# Editing a minibinder against a Rickettsia transpeptidase domain protein

The target was a penicillin-binding transpeptidase domain-containing protein from an unclassified Rickettsia, possibly represented by just one domain.

Target sequence: MKKLILYLSIGLLFNTSSLADTKCFLAKENDKIIKQEGDCASRYTPCSTFKIAISLMGYEEGLLVDETHLELPFKEGYVDWLDRWKQPHNPTTWMQNSCVWYSQVLTQKLGMSKFKDYVVKFNYGNQNVLGDKGKNNGLTNSWLSSSLEISPEEQSVFLQNLIDNKLPINANSG

Starting minibinder: RRRRILIIVVELAVPPGARKEPYGLDPVQIRIVDDELSDEEVERIIREAEEEGRERQRRMEALAAAQ

All structures and outcomes here were computed, so every judgment about binding is a prediction rather than a measurement.

## Trial 1: E11Q

E11, in the binder's first strand, only grazed the target's T22 and K23. With glutamine in its place, the design scored above the starting sequence and became the current lead.

Q11 made the same faint contacts, while binder I5 lost its packing against target I34 and binder K20 against target S145. The edit removed a negative charge with little change in size, but the contacts did not explain the gain.

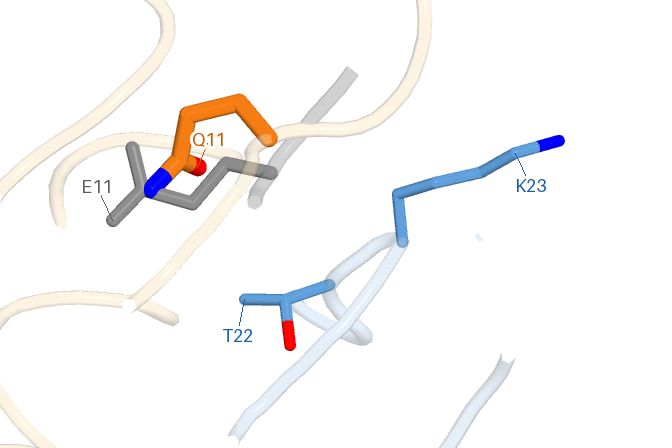
E11Q beside target T22 and K23, with the old side chain in gray, the new one in orange and target residues in blue. Only one of the repeated predictions is pictured each time, with dashes for its possible hydrogen bonds; only those that persist from model to model count as bonds in the text.

## Trial 2: A13E and L25Q

Neither A13 nor L25, both in binder loops, had a lasting contact with the target. The double edit ranked better than the current lead and replaced it.

E13 brushed target K23, Q25 stayed clear of the target, and binder Y23 gained packing against target W81. A glutamate near a lysine may have been favorable, as may a polar replacement for a leucine with no target partner. Neither edit was tested alone.

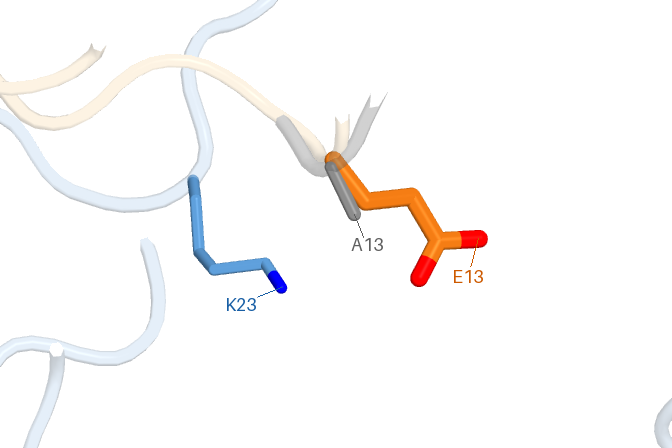
A13E near target K23.

## Trial 3: V10F and P27I

Binder V10, in the first strand, made backbone hydrogen bonds with target K23 and C24 and packed against both and Y44. Binder P27, in a loop, rested on target C47. The variant scored far below the current lead and was discarded.

The binder shifted. F10 kept the backbone bond to target C24 and lay against C24, P152 and Q155, while I27 met target T49. Binder L12 found new contacts, but L6 and I8 lost packing on the target helix carrying P152, S156 and L159. The large aromatic ring may have displaced the strand, although losing the rigid proline could also have contributed.

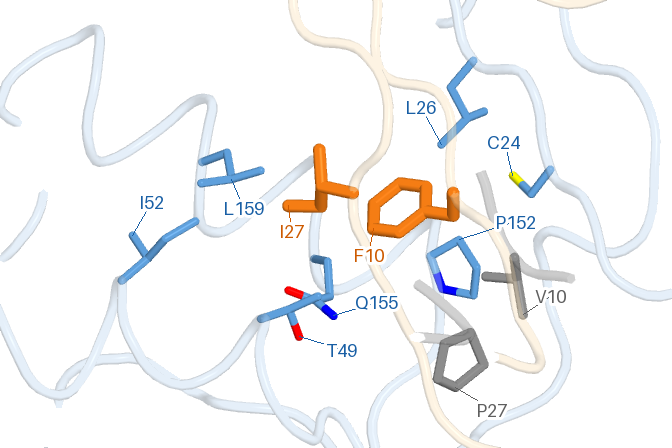
V10F and P27I with target C24, L26, T49, I52, P152, Q155 and L159.

## Trial 4: P27D and G53Q

Binder P27 lay against target C47, and G53, in the binder's helix, hardly reached target T22. Together these edits ranked worse, and the current lead stood.

Q53 packed against target T22 and hydrogen-bonded to it, but D27 had no persistent partner. Binder V9, V10 and Y23 lost packing against target T22, C24 and W81, respectively. The new hydrogen bond apparently did not make up for these losses, though the cost could not be assigned to either edit.

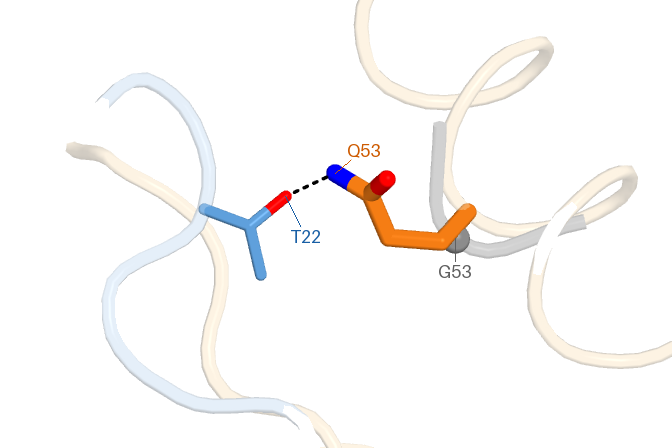
G53Q beside target T22.

## Trial 5: I46V

From the binder's helix, I46 packed against F25, A27 and I34 on the target's strands. Shortening it to valine left the ranking about the same, and the edit was not kept.

V46 retained those partners and also touched target K35. Both side chains are branched and hydrophobic, which probably let either cover this patch.

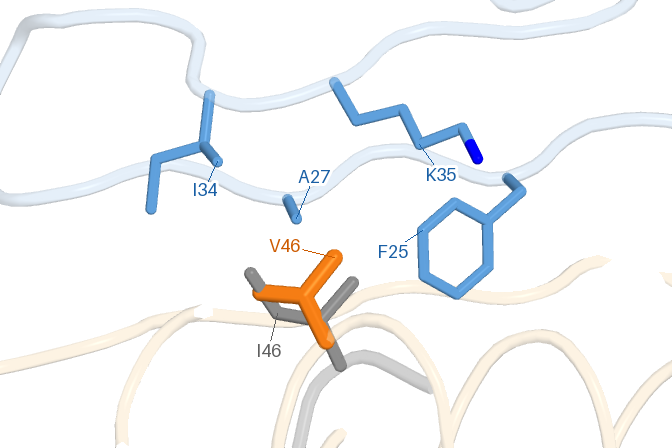
I46V against target F25, A27, I34 and K35.

## Trial 6: I8A and E61L

Binder I8 made a backbone hydrogen bond with target L26 and packed against the helical residues P152, Q155 and S156. E61, in the binder's helix, skimmed target L19 and A20. This pair scored below the current lead and was dropped.

A8 kept the backbone bond but lost the packing, and L61 found no stable contact. The pose moved, with binder I7, P27 and I30 also losing contacts. Alanine was probably too small to fill the space against the target helix, although its effect was not separated from that of E61L.

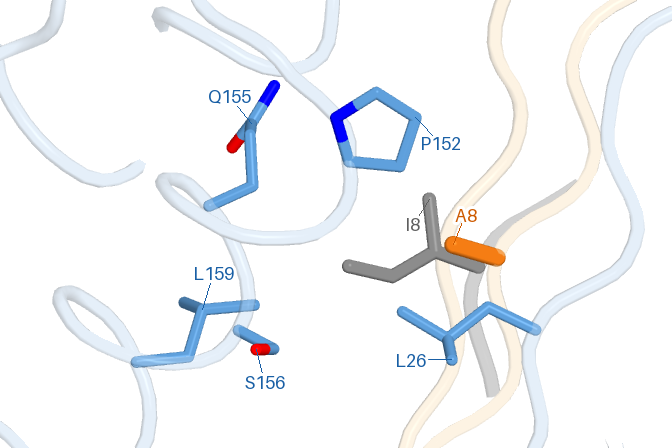
I8A with target L26, P152, Q155, S156 and L159.

## Trial 7: L12N and K20D

In the binder's loop, L12 packed against target K23, while K20 had only glancing contact with target L144 and S145. The variant scored about level with the current lead, which was retained.

N12 still lay against target K23 and added a hydrogen bond to the backbone of target D21. D20 made no regular contact. The tolerance of even a charge reversal suggested that these loop positions contributed little, unless the edits offset each other.

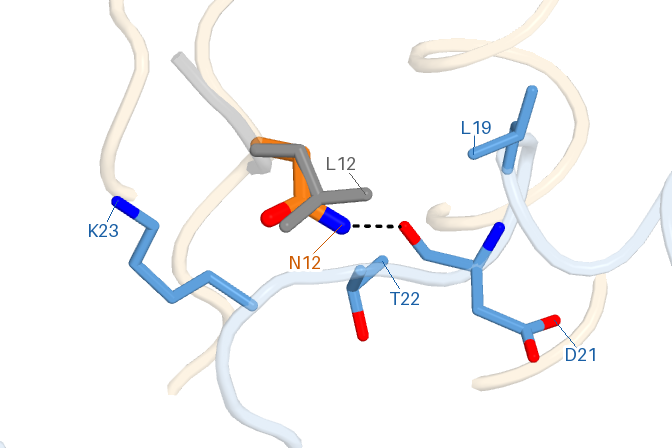
L12N with target L19, D21, T22 and K23.

## Trial 8: R3Y and E61D

R3, in the binder's first strand, packed against target E29 and formed a salt bridge with it. Binder E61 lightly touched target L19 and A20. The variant ranked better and became the current lead, carrying both edits forward.

Y3 had no lasting target contact, and D61 only grazed target L19. The larger change was in the pose. Binder R4 left target N30, I163 and D164 and took over the salt bridge with E29, while binder I5 came to rest on target I163.

The first strand had slid by one residue along the target. Binder I7 now occupied the former place of L6, V9 that of I8, and Q11 that of V10. The gain may have come from this new register, since neither new side chain made a substantial contact. Which edit prompted the shift was unresolved.

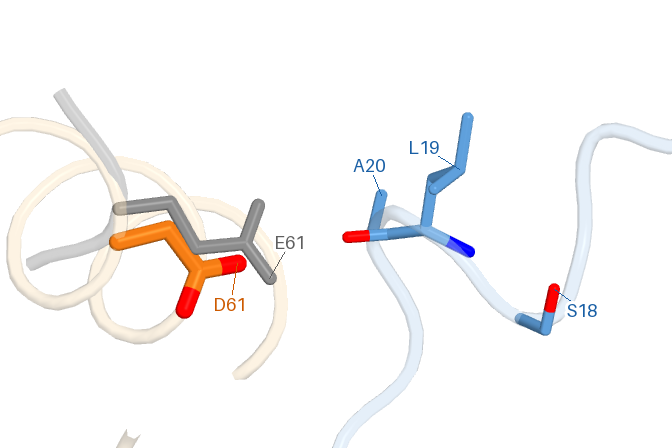
E61D near target S18, L19 and A20.

## Trial 9: E21P and I46V

Binder E21, in a loop, brushed target W81, and binder I46 covered target F25, A27, I34 and K35. The ranking was essentially unchanged, so neither edit was adopted.

P21 had no consistent target contact. V46 lost target I34 but kept its other partners. As in trial 5, the smaller hydrophobic side chain appeared sufficient.

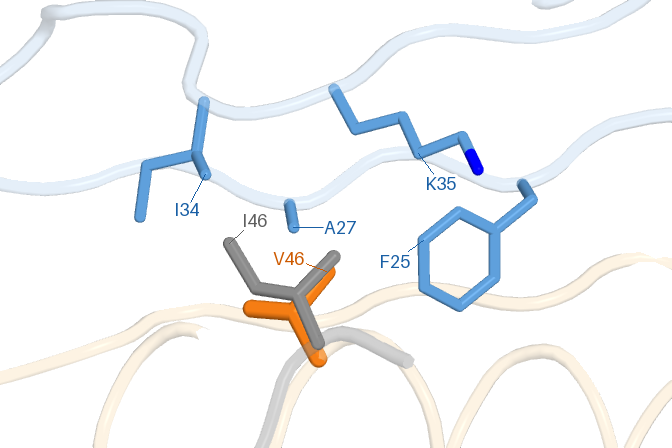
I46V with target F25, A27, I34 and K35.

## Trial 10: E21P and P22E

The binder's loop residues E21 and P22 both made marginal contact with target W81. Swapping them produced a design that scored about the same as the current lead and was set aside.

P21 grazed target C47 and S145, E22 had no steady partner, and binder P27 lost its packing on target C47. That contact therefore seemed dispensable, a caution against blaming its loss alone for trials 3 and 4.

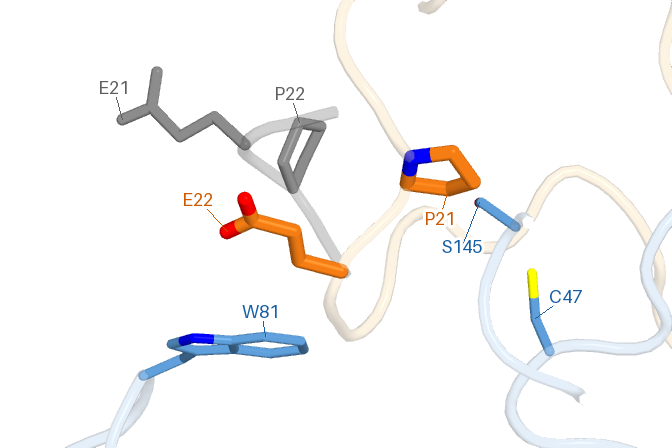
E21P and P22E with target C47, W81 and S145, the old binder superimposed on the new pose.

## Trial 11: L6P

Binder L6 sat within the first strand and packed against target E29. With proline here, the design ranked far worse and was rejected.

No reliable pose was predicted, so new contacts could not be assigned. Proline lacks a backbone amide hydrogen and restricts backbone angles. It probably distorted the strand immediately beside binder I7, whose backbone paired with target K28.

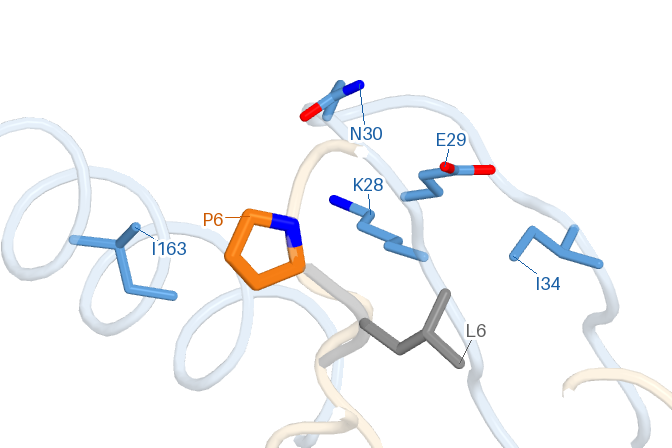
L6P with target K28, E29, N30, I34 and I163, the variant superimposed on the earlier design's pose.

## Trial 12: I7D and V9I

Binder I7 made a backbone hydrogen bond with target K28 and packed against S156, L159, Q160 and I163. Binder V9 paired with the backbone of target L26 and packed against P152 and Q155. The two edits together ranked about even with the current lead and were not retained.

Both backbone pairings survived. D7 packed only against target L159, but I9 extended its reach to target S156 and L159. Binder I5 also gained a backbone bond to target N30, and binder I30 met target I52. These additions may have compensated for putting a short, charged residue against a partly hydrophobic surface.

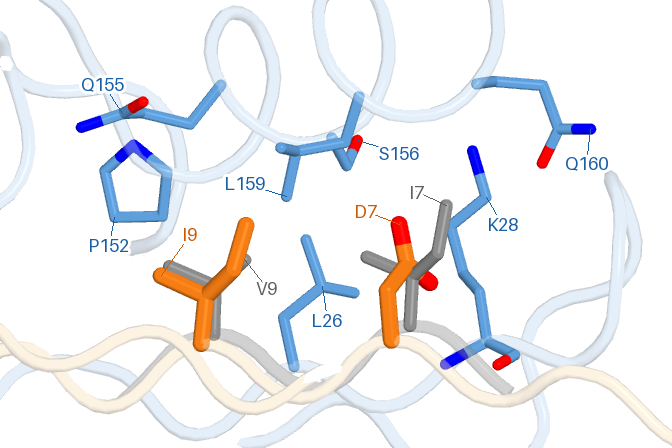
I7D and V9I with target L26, K28, P152, Q155, S156, L159 and Q160.

## Trial 13: R4E and I7L

Binder R4 formed the salt bridge with target E29, while binder I7 lay along the target helix from S156 to I163. The variant scored below the current lead and went no further.

E4 hydrogen-bonded to target N30 but placed a negative charge beside E29. L7 kept its backbone bond and packed against target K28, S156 and L159, losing Q160 and I163. Charge repulsion and reduced coverage of the helix were both plausible costs.

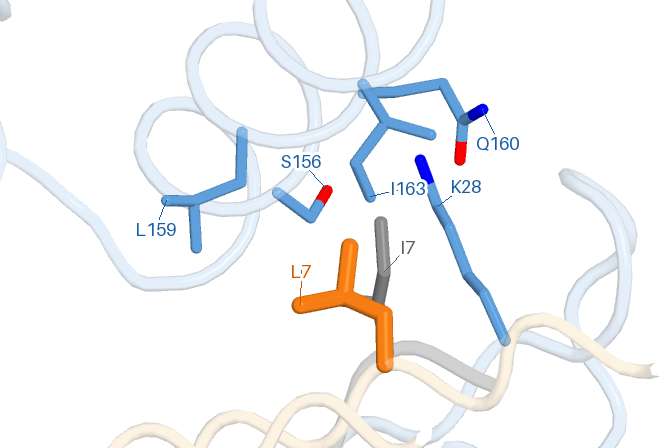
I7L with target K28, S156, L159, Q160 and I163.

## Trial 14: E21P

This trial isolated the edit at binder E21, which only skimmed target W81. It made no appreciable difference to the ranking, and the current lead remained.

P21 had no enduring target contact. Together with trials 9 and 10, this suggested that the glutamate added little to the interface.

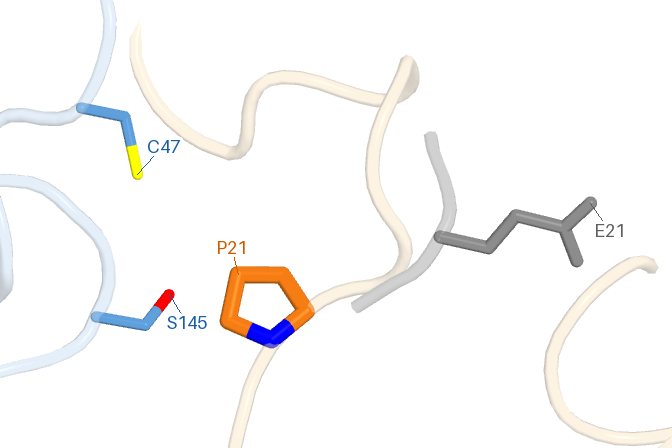
E21P with target C47 and S145, the old binder superimposed on the new pose.

## Trial 15: R4K and I7E

Binder R4 paired with target E29, and binder I7 packed against target S156, L159, Q160 and I163. This combination ranked far worse than the current lead and was discarded.

K4 preserved the salt bridge. E7 kept the backbone bond to target K28, hydrogen-bonded to S156 and the backbone of Q160, and packed against Q160, but it lost L159 and I163. The pose shifted as well.

Trading hydrophobic packing for a charged group that is costly to strip of water was a likely cause, although R4K was not tested separately. Aspartate had been tolerated at this position in trial 12, but it was shorter, still touched target L159 and came with V9I.

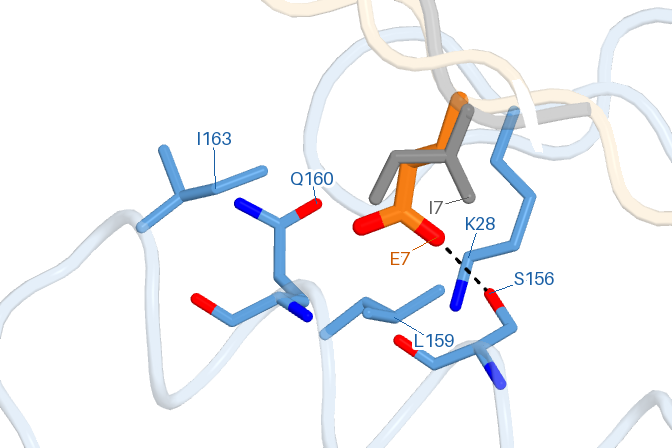
I7E with target K28, S156, L159, Q160 and I163.

## Trial 16: Y23F

Binder Y23, in a loop, packed against target W81 and W85. Phenylalanine scored about as well and was not adopted.

F23 kept the contact with target W81 but not W85. The tyrosine hydroxyl therefore appeared unnecessary.

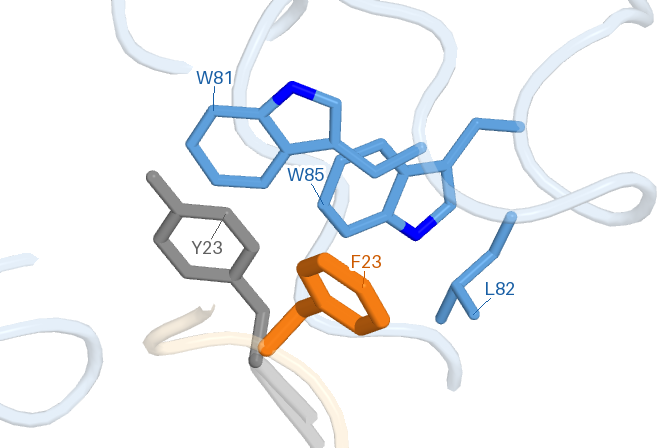
Y23F with target W81, L82 and W85.

## The resulting design

The best design came from trial 8 and carried R3Y, E11Q, A13E, L25Q and E61D. It ranked far better than the start, with a confidently predicted interface.

Final sequence: RRYRILIIVVQLEVPPGARKEPYGQDPVQIRIVDDELSDEEVERIIREAEEEGRERQRRMDALAAAQ

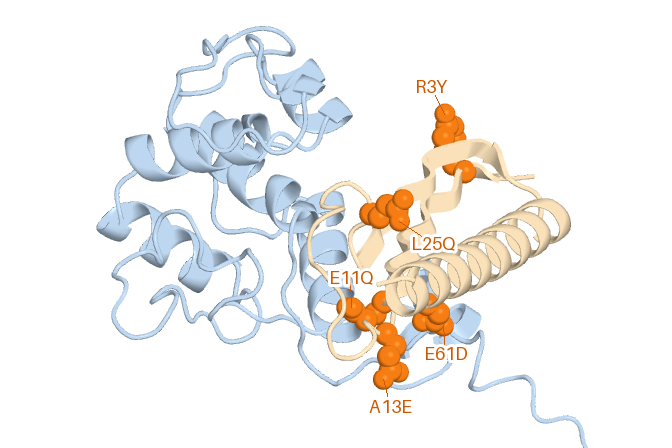
The whole final complex, with the target in pale blue, the binder in pale orange and side chains differing from the start as orange spheres.

## What this target wants from a binder

The predictions favored an unbroken binder strand running along the target's own. In the final register, binder I7, V9 and Q11 made backbone hydrogen bonds with target K28, L26, and K23 and C24, respectively. Branched hydrophobic side chains at binder positions 7 and 9 suited the target helix from P152 to I163, supported by binder I5, I30 and I32. Binder I8, V10, A49 and I46 covered the patch around target F25, with valine also serving at position 46.

Around this core, the models favored a positive residue facing target E29 and accepted either tyrosine or phenylalanine at binder position 23, against W81. Binder D26 hydrogen-bonded to target S48 and binder E50 formed a salt bridge with target K35, but neither was tested. Binder loop positions 12 and 20 to 22 tolerated the changes tried.

The clearest thing to avoid was proline within the pairing strand. Paired edits also argued, less directly, against a bulky aromatic in the strand position beside target C24, against alanine or glutamate facing the target helix, and against a negative charge beside target E29. Additional hydrogen bonds did not rescue designs that gave up this packing.